# A minibinder against bacterial carbon monoxide dehydrogenase

The target was a bacterial carbon monoxide dehydrogenase, or possibly one domain of it. Its site brought together a strand region, a helix and neighbouring loops, and the binder was a 73-residue helical minibinder.

Target sequence: MGCATLLPKATTPYISAAPAAKRRTSSNMLIEGKDNIKATRKEVWAFLTDAESVSNCTPGIESMEILEPGKKFQAVGALRLGTIKVKFKSTIEWTELKEPDHAKMKMQGTAPGSSIDVGSEISLSDGPDGTTDLAWTADVRVVGTIASLAARLMKPVSAKMAGQFFSCLKKKIEA

Starting binder sequence: PNFYPPFNRLLGTIDKYIDDPDLPEKHREKFKQARRELMPVRDDSEDYTDEQITTLLDLFEEELKELIEEARQ

This is the structural model for those sequences.
Amino acid sequence: MGCATLLPKATTPYISAAPAAKRRTSSNMLIEGKDNIKATRKEVWAFLTDAESVSNCTPGIESMEILEPGKKFQAVGALRLGTIKVKFKSTIEWTELKEPDHAKMKMQGTAPGSSIDVGSEISLSDGPDGTTDLAWTADVRVVGTIASLAARLMKPVSAKMAGQFFSCLKKKIEA
Amino acid sequence: PNFYPPFNRLLGTIDKYIDDPDLPEKHREKFKQARRELMPVRDDSEDYTDEQITTLLDLFEEELKELIEEARQ
């Protein structure tokens, strides 16, 4: 594009060798949150480890396939990232399940011209009056086309999605 | 390839709706947001490969069609 005008006229054809240089092809971000849920750790754990329950509370999921029961799943859906709607396909795998206290999960996803990798952890502990305190983190890496948009927009989008998810969860399991 | 024409076509369409005095503010704001997201991609287009630019333009064009459809009703 702009590189063609910087070459001598006789060498304008050489712009095919000039790269459309990519300075920013990836973004990394840490996202975290906490909540108190008026249910026991056993009840919260059962919800969080039930793929159907989780998918019903997760906005944007259109379908989910169990690849390995209790372990590995594939989800297809769409997520709005600012103005654009990003269609995605992702593989989710539990990498650690220490019932009812701690879980780790990884997700590898693709979207147009992009890949997304998430490593996340969830910790449950006893809260006041038989409730559960929940803390979670997600380490998100985006590579490719949407990386610069993700760097600006993923935190507010993730906060909104987490709020919607936990509001839905609470409605289903709190007495 | 020269991506300025497709960038400018999308931006021109966006600006047409932003400048429409009869457009409800909720719809105008969506076009303003699209503009804020698309301008940095054009301004920094050298940071993207040709395939990445093509993909981004296709994504914005698809969403712009939906925004226009919503605004027409």

In the starting model, binder helix 2 lay against target Gly82, Thr83 and Leu149, while helix 3 ran across target Ile84, Pro112 and Thr145. All structures and effects described here came from computation, and none was measured experimentally. Each variant was made from, and compared with, the best design so far, called the template.

## Peripheral positions on helices 1 and 2

Mutating phenylalanine 3 to tyrosine, in binder helix 1, left predicted binding essentially unchanged, and the template was kept. The phenylalanine had no lasting contact with the target. The variant could not be placed reliably, so any role for the added hydroxyl remained unknown.

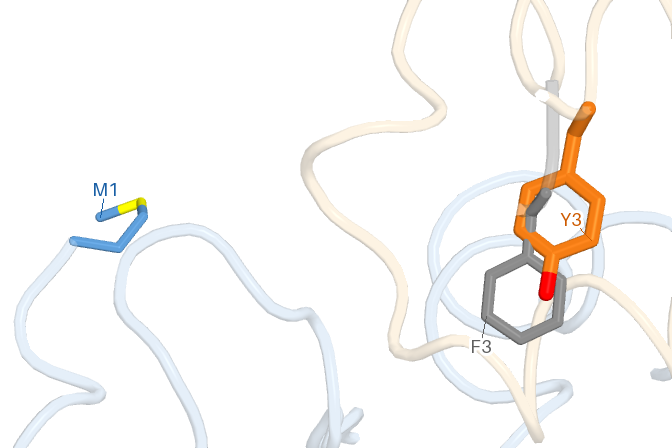
Phenylalanine 3 to tyrosine, with the old side chain in gray, the new one in orange and target Met1 in blue. In every panel, a dashed line is a polar contact in that particular model; the text follows the consensus of the predictions, so the two can differ.

Glutamate 46 to tyrosine, in binder helix 2, was predicted to be tolerated, but brought no gain and was not kept. Both side chains only grazed target Lys22, which may explain why exchanging a charge for a ring mattered so little.

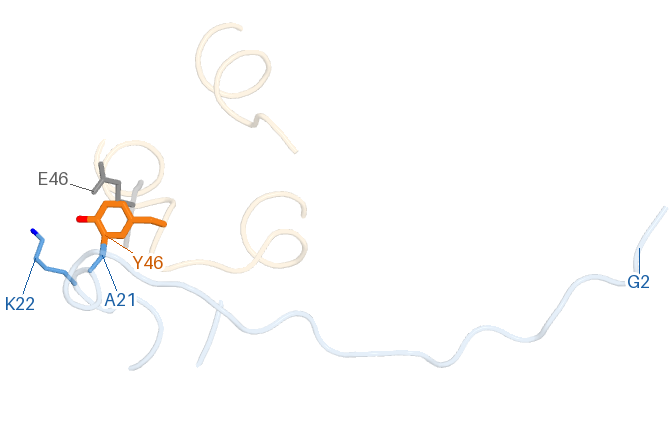
Glutamate 46 to tyrosine, with target Gly2, Ala21 and Lys22.

## The surface around target Thr83 and Ile84

Predicted affinity fell when binder helix 3 was mutated from phenylalanine 60 to leucine. The ring had rested on target Ile84, and the variant gave no dependable binding geometry. Leucine, although hydrophobic, may have been too small to fill the same space.

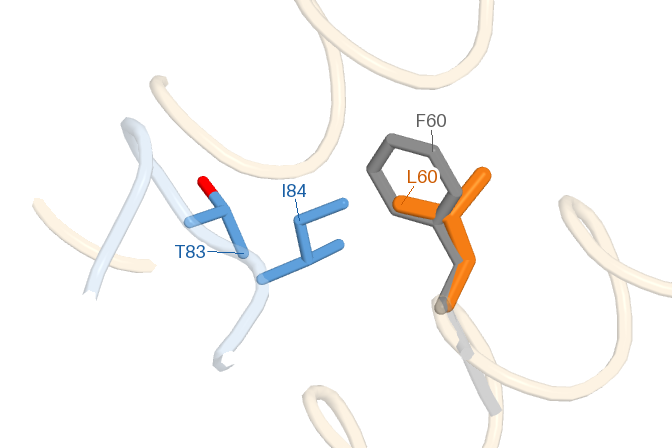
Phenylalanine 60 to leucine, overlaid on the template's pose, with target Thr83 and Ile84.

Serine 45 to phenylalanine in helix 2, together with glutamate 63 to tyrosine in helix 3, left predicted binding about the same, and neither was retained. Binder Ser45 had no stable target contact, whereas Glu63 formed a salt bridge with target Arg80 and lay against Thr83, Ile84 and Lys85. The result hinted that the bridge was dispensable, although the paired mutations and an uncertain pose left this open.

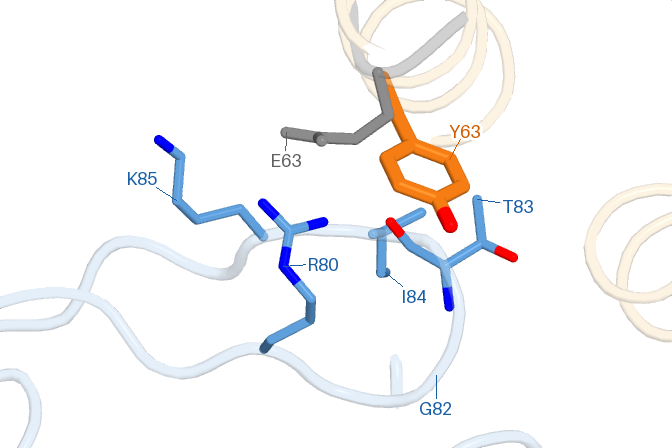
Glutamate 63 to tyrosine, overlaid on the template's pose, with target Arg80, Thr83, Ile84 and Lys85.

Glutamate 37 to arginine, in helix 2, was predicted to be damaging. The glutamate had touched target Gly82, Thr83 and Leu149, hydrogen bonding to both the backbone and side chain of Thr83. The variant's placement was unclear, but a longer, positively charged hydrogen bond donor probably could not stand in for the carboxylate.

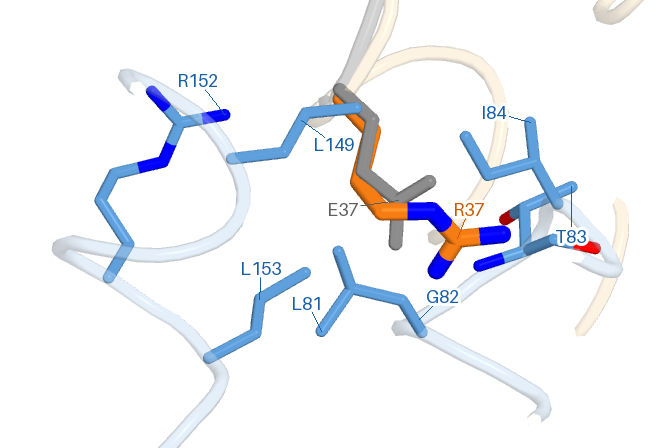
Glutamate 37 to arginine, overlaid on the template's pose, with target Gly82, Thr83, Leu149 and Arg152.

The helix 3 variant carrying phenylalanine 60 to methionine underperformed in silico. No trustworthy model showed what replaced the ring's contact with target Ile84. Taken with the leucine result, this suggested that hydrophobicity alone was insufficient and that the ring's size or flat shape mattered.

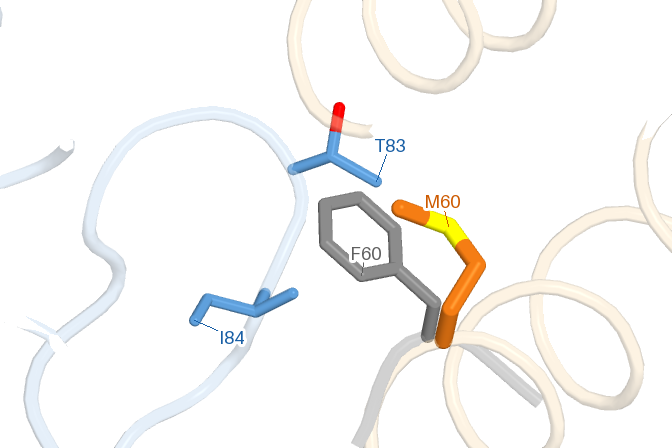
Phenylalanine 60 to methionine, overlaid on the template's pose, with target Thr83 and Ile84.

With leucine 59 to methionine, also in helix 3, predicted affinity rose, and this variant became the template. Leucine had contacted target Ile84, and methionine reached Val86 as well. Its longer, more flexible side chain apparently fitted further along the hydrophobic face of the strand.

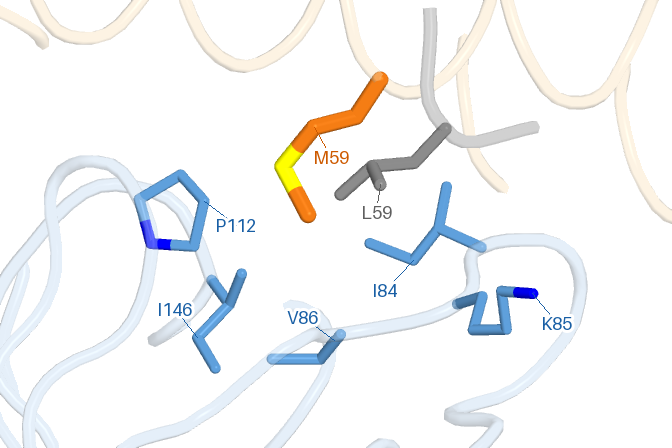
Leucine 59 to methionine, with target Ile84, Val86, Pro112 and Ile146.

## Polar contacts along helix 3

Glutamine 52 to glutamate and glutamate 63 to threonine, made together in helix 3, greatly improved predicted binding, and both entered the template. Binder Gln52 had only brushed target Thr25, Gly144 and Thr145. The new glutamate settled against target Arg24, Gly144 and Thr145 and hydrogen bonded to the backbone and side chain of Thr25, its charge plausibly suiting the nearby arginine.

At binder position 63, threonine gave up the salt bridge to target Arg80 and the contact with Ile84, but gained a hydrogen bond to the Thr83 backbone. Elsewhere, binder Gln33 met target Thr83, binder Met59 reached target Ile146, and binder Tyr48 made a backbone hydrogen bond with target Lys22, while binder Phe60 lost touch with target Thr83. Neither mutation could be credited alone.

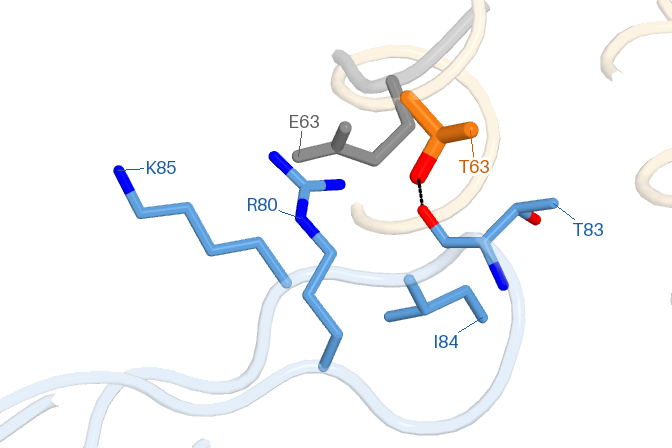
Glutamate 63 to threonine, with target Arg80, Thr83, Ile84 and Lys85.

Arginine 42 to lysine in helix 2, combined with the reversion of glutamate 52 to glutamine, was expected to reduce affinity. Neither residue at binder position 42 engaged the target steadily. The glutamine kept only the contact with target Thr145 and lost the hydrogen bonds to Thr25, although binder Asp44 gained a salt bridge to target Arg24. This pointed to a preference for glutamate at 52, without isolating it.

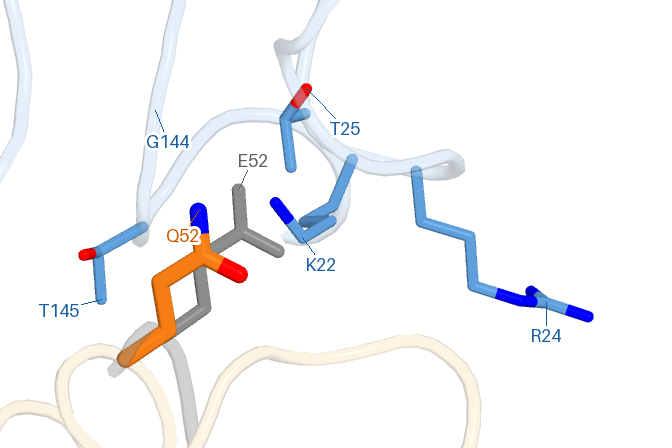
Glutamate 52 to glutamine, with target Arg24, Thr25, Gly144 and Thr145.

When glutamate 46 to glutamine in helix 2 was paired with threonine 63 to asparagine, predicted affinity fell sharply. Binder residue 46 kept its backbone hydrogen bond with target Lys22. The asparagine preserved the bond to the backbone of target Thr83, added one to its side chain and touched Ile84. These contacts did not explain the loss.

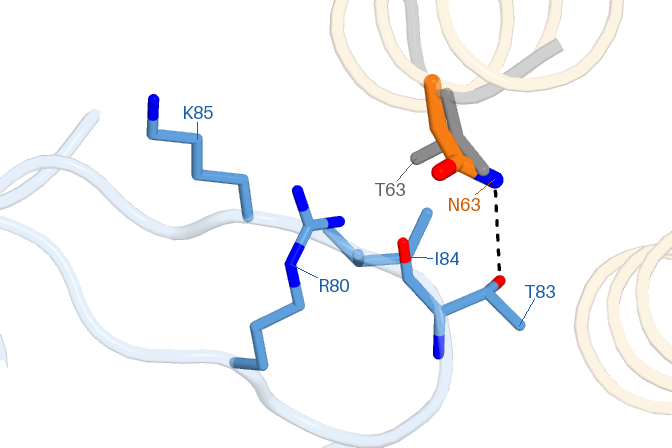
Threonine 63 to asparagine, with target Arg80, Thr83, Ile84 and Lys85.

## The central faces of helices 2 and 3

Reverting methionine 59 to leucine in helix 3 left predicted binding about unchanged, so the template kept methionine. That residue had contacted target Ile84, Val86 and Ile146, while leucine contacted Ile84 and Pro112. Either seemed able to serve this hydrophobic patch, and methionine's earlier advantage may have depended on the surrounding sequence.

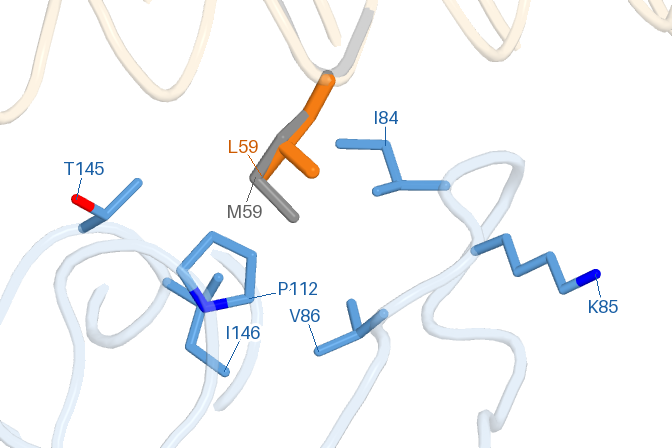
Methionine 59 to leucine, with target Ile84, Val86, Pro112 and Ile146.

In helix 2, glutamate 37 to serine was predicted to be severely damaging. The glutamate had still been hydrogen bonded to the backbone and side chain of target Thr83, and serine was probably too short to do likewise, though no reliable pose emerged. Together with the arginine variant, this suggested a need for both reach and hydrogen bond acceptors.

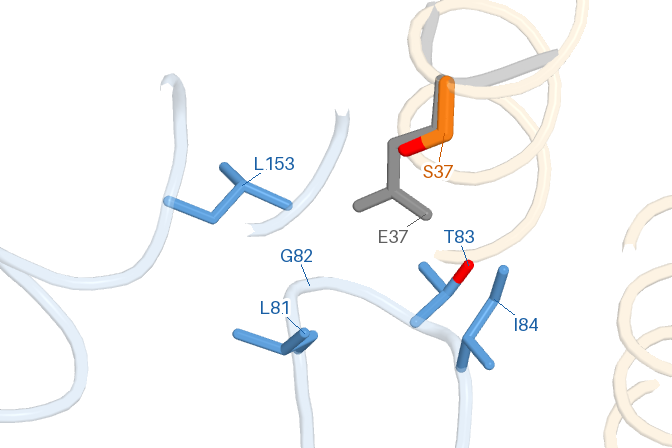
Glutamate 37 to serine, overlaid on the template's pose, with target Gly82, Thr83 and Leu153.

Threonine 55 to tryptophan, in helix 3, underperformed by a wide margin in silico. The small threonine had nestled against target loop residues Pro112 and Thr145. A bulky indole probably could not fit there, but the variant's geometry was too uncertain to confirm a clash.

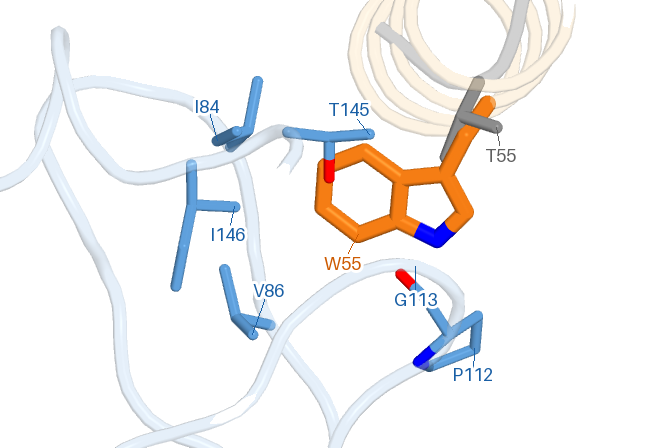
Threonine 55 to tryptophan, with target Pro112, Gly113, Thr145 and Ile146.

Phenylalanine 60 to tyrosine, in the same helix, was predicted to be advantageous and was carried into the template. Tyrosine kept the contact with target Ile84 and extended to Leu149 on the target helix. Binder Glu37 also gained a backbone hydrogen bond with target Arg152, and binder Glu52 gained packing against target Thr25. Unlike leucine and methionine, tyrosine preserved the aromatic ring, and its extra length may have helped it span strand and helix.

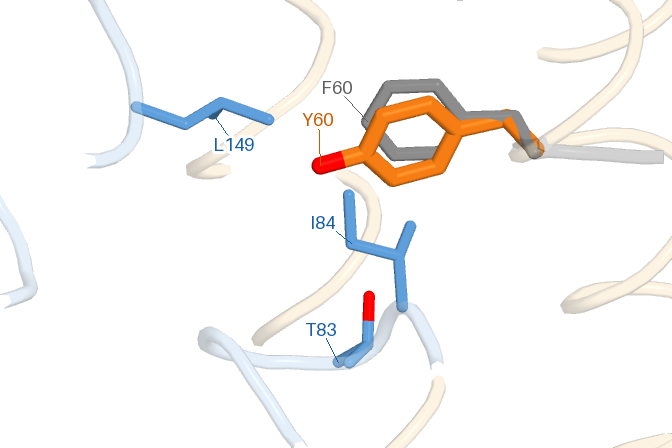
Phenylalanine 60 to tyrosine, with target Thr83, Ile84 and Leu149.

## The binder loop and helix 2

Threonine 49 to tryptophan, in the loop before helix 3, strongly reduced predicted binding. Threonine had leaned on target Lys22, whereas tryptophan found no lasting partner. Hydrogen bonds from binder Tyr48 to target Ser148 and from binder Thr63 to the target Thr83 backbone disappeared, as did the packing of binder Glu52 against target Thr25. New contacts, including a salt bridge from Glu52 to target Arg24, evidently did not compensate. The large ring may have shifted how the binder sat.

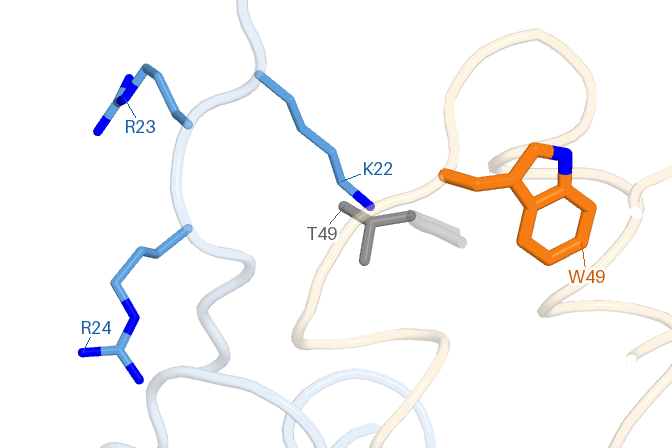
Threonine 49 to tryptophan, with target Lys22, Arg23 and Arg24.

With alanine 34 to glutamine, in helix 2, predicted affinity fell steeply. Alanine had sat against target Thr83, which glutamine scarcely touched. Binder Tyr48 and Thr63 again lost those hydrogen bonds, and Glu52 its packing against target Thr25. Binder Asp47 gained a backbone hydrogen bond with target Thr25, and binder Met59 reached target Val86. The rearrangement suggested that a small side chain let helix 2 approach closely.

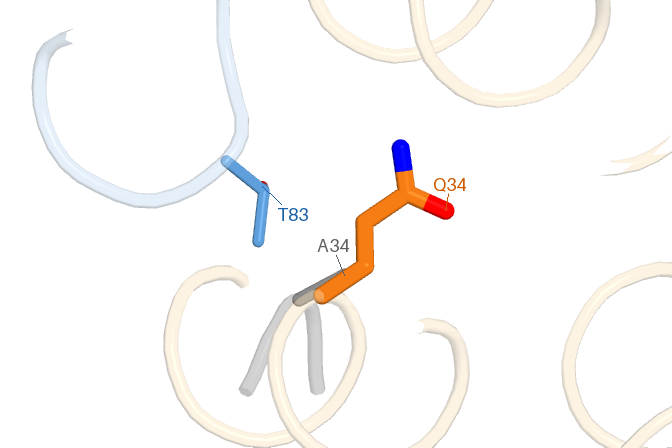
Alanine 34 to glutamine, with target Thr83.

## The whole interface

The best design overall was the template that acquired Tyr60, and it far outperformed the starting binder in silico. It carried glutamine 52 to glutamate, leucine 59 to methionine, phenylalanine 60 to tyrosine and glutamate 63 to threonine. Its interface was modelled with confidence and included a salt bridge from binder Glu66 to target Arg80.

Final binder sequence: PNFYPPFNRLLGTIDKYIDDPDLPEKHREKFKQARRELMPVRDDSEDYTDEEITTLLDMYEETLKELIEEARQ

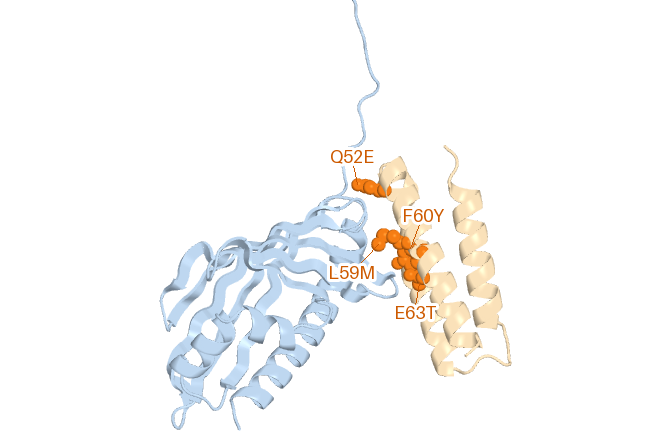
The final complex, with the target in pale blue, the binder in pale orange and side chains that differ from the start as orange spheres.

The predictions favored a binder with a hydrophobic centre over target Ile84: methionine or leucine at position 59 and an aromatic ring at 60, preferably a tyrosine reaching target Leu149. Around this centre they favored hydrogen bonds, from binder Glu37 to target Thr83 and from binder Glu52 to target Thr25. Threonine was preferred at binder position 63, by the target Thr83 backbone, although the evidence for both 52 and 63 came from paired mutations.

Small residues were favored where the binder met the target closely, with alanine at 34 and threonine at 49 and 55. The changes to avoid were bulky side chains at those positions, leucine or methionine at 60, arginine or serine at 37, and the combination of Gln46 with Asn63. Tyrosine at the peripheral binder positions 3 and 46 offered no predicted benefit.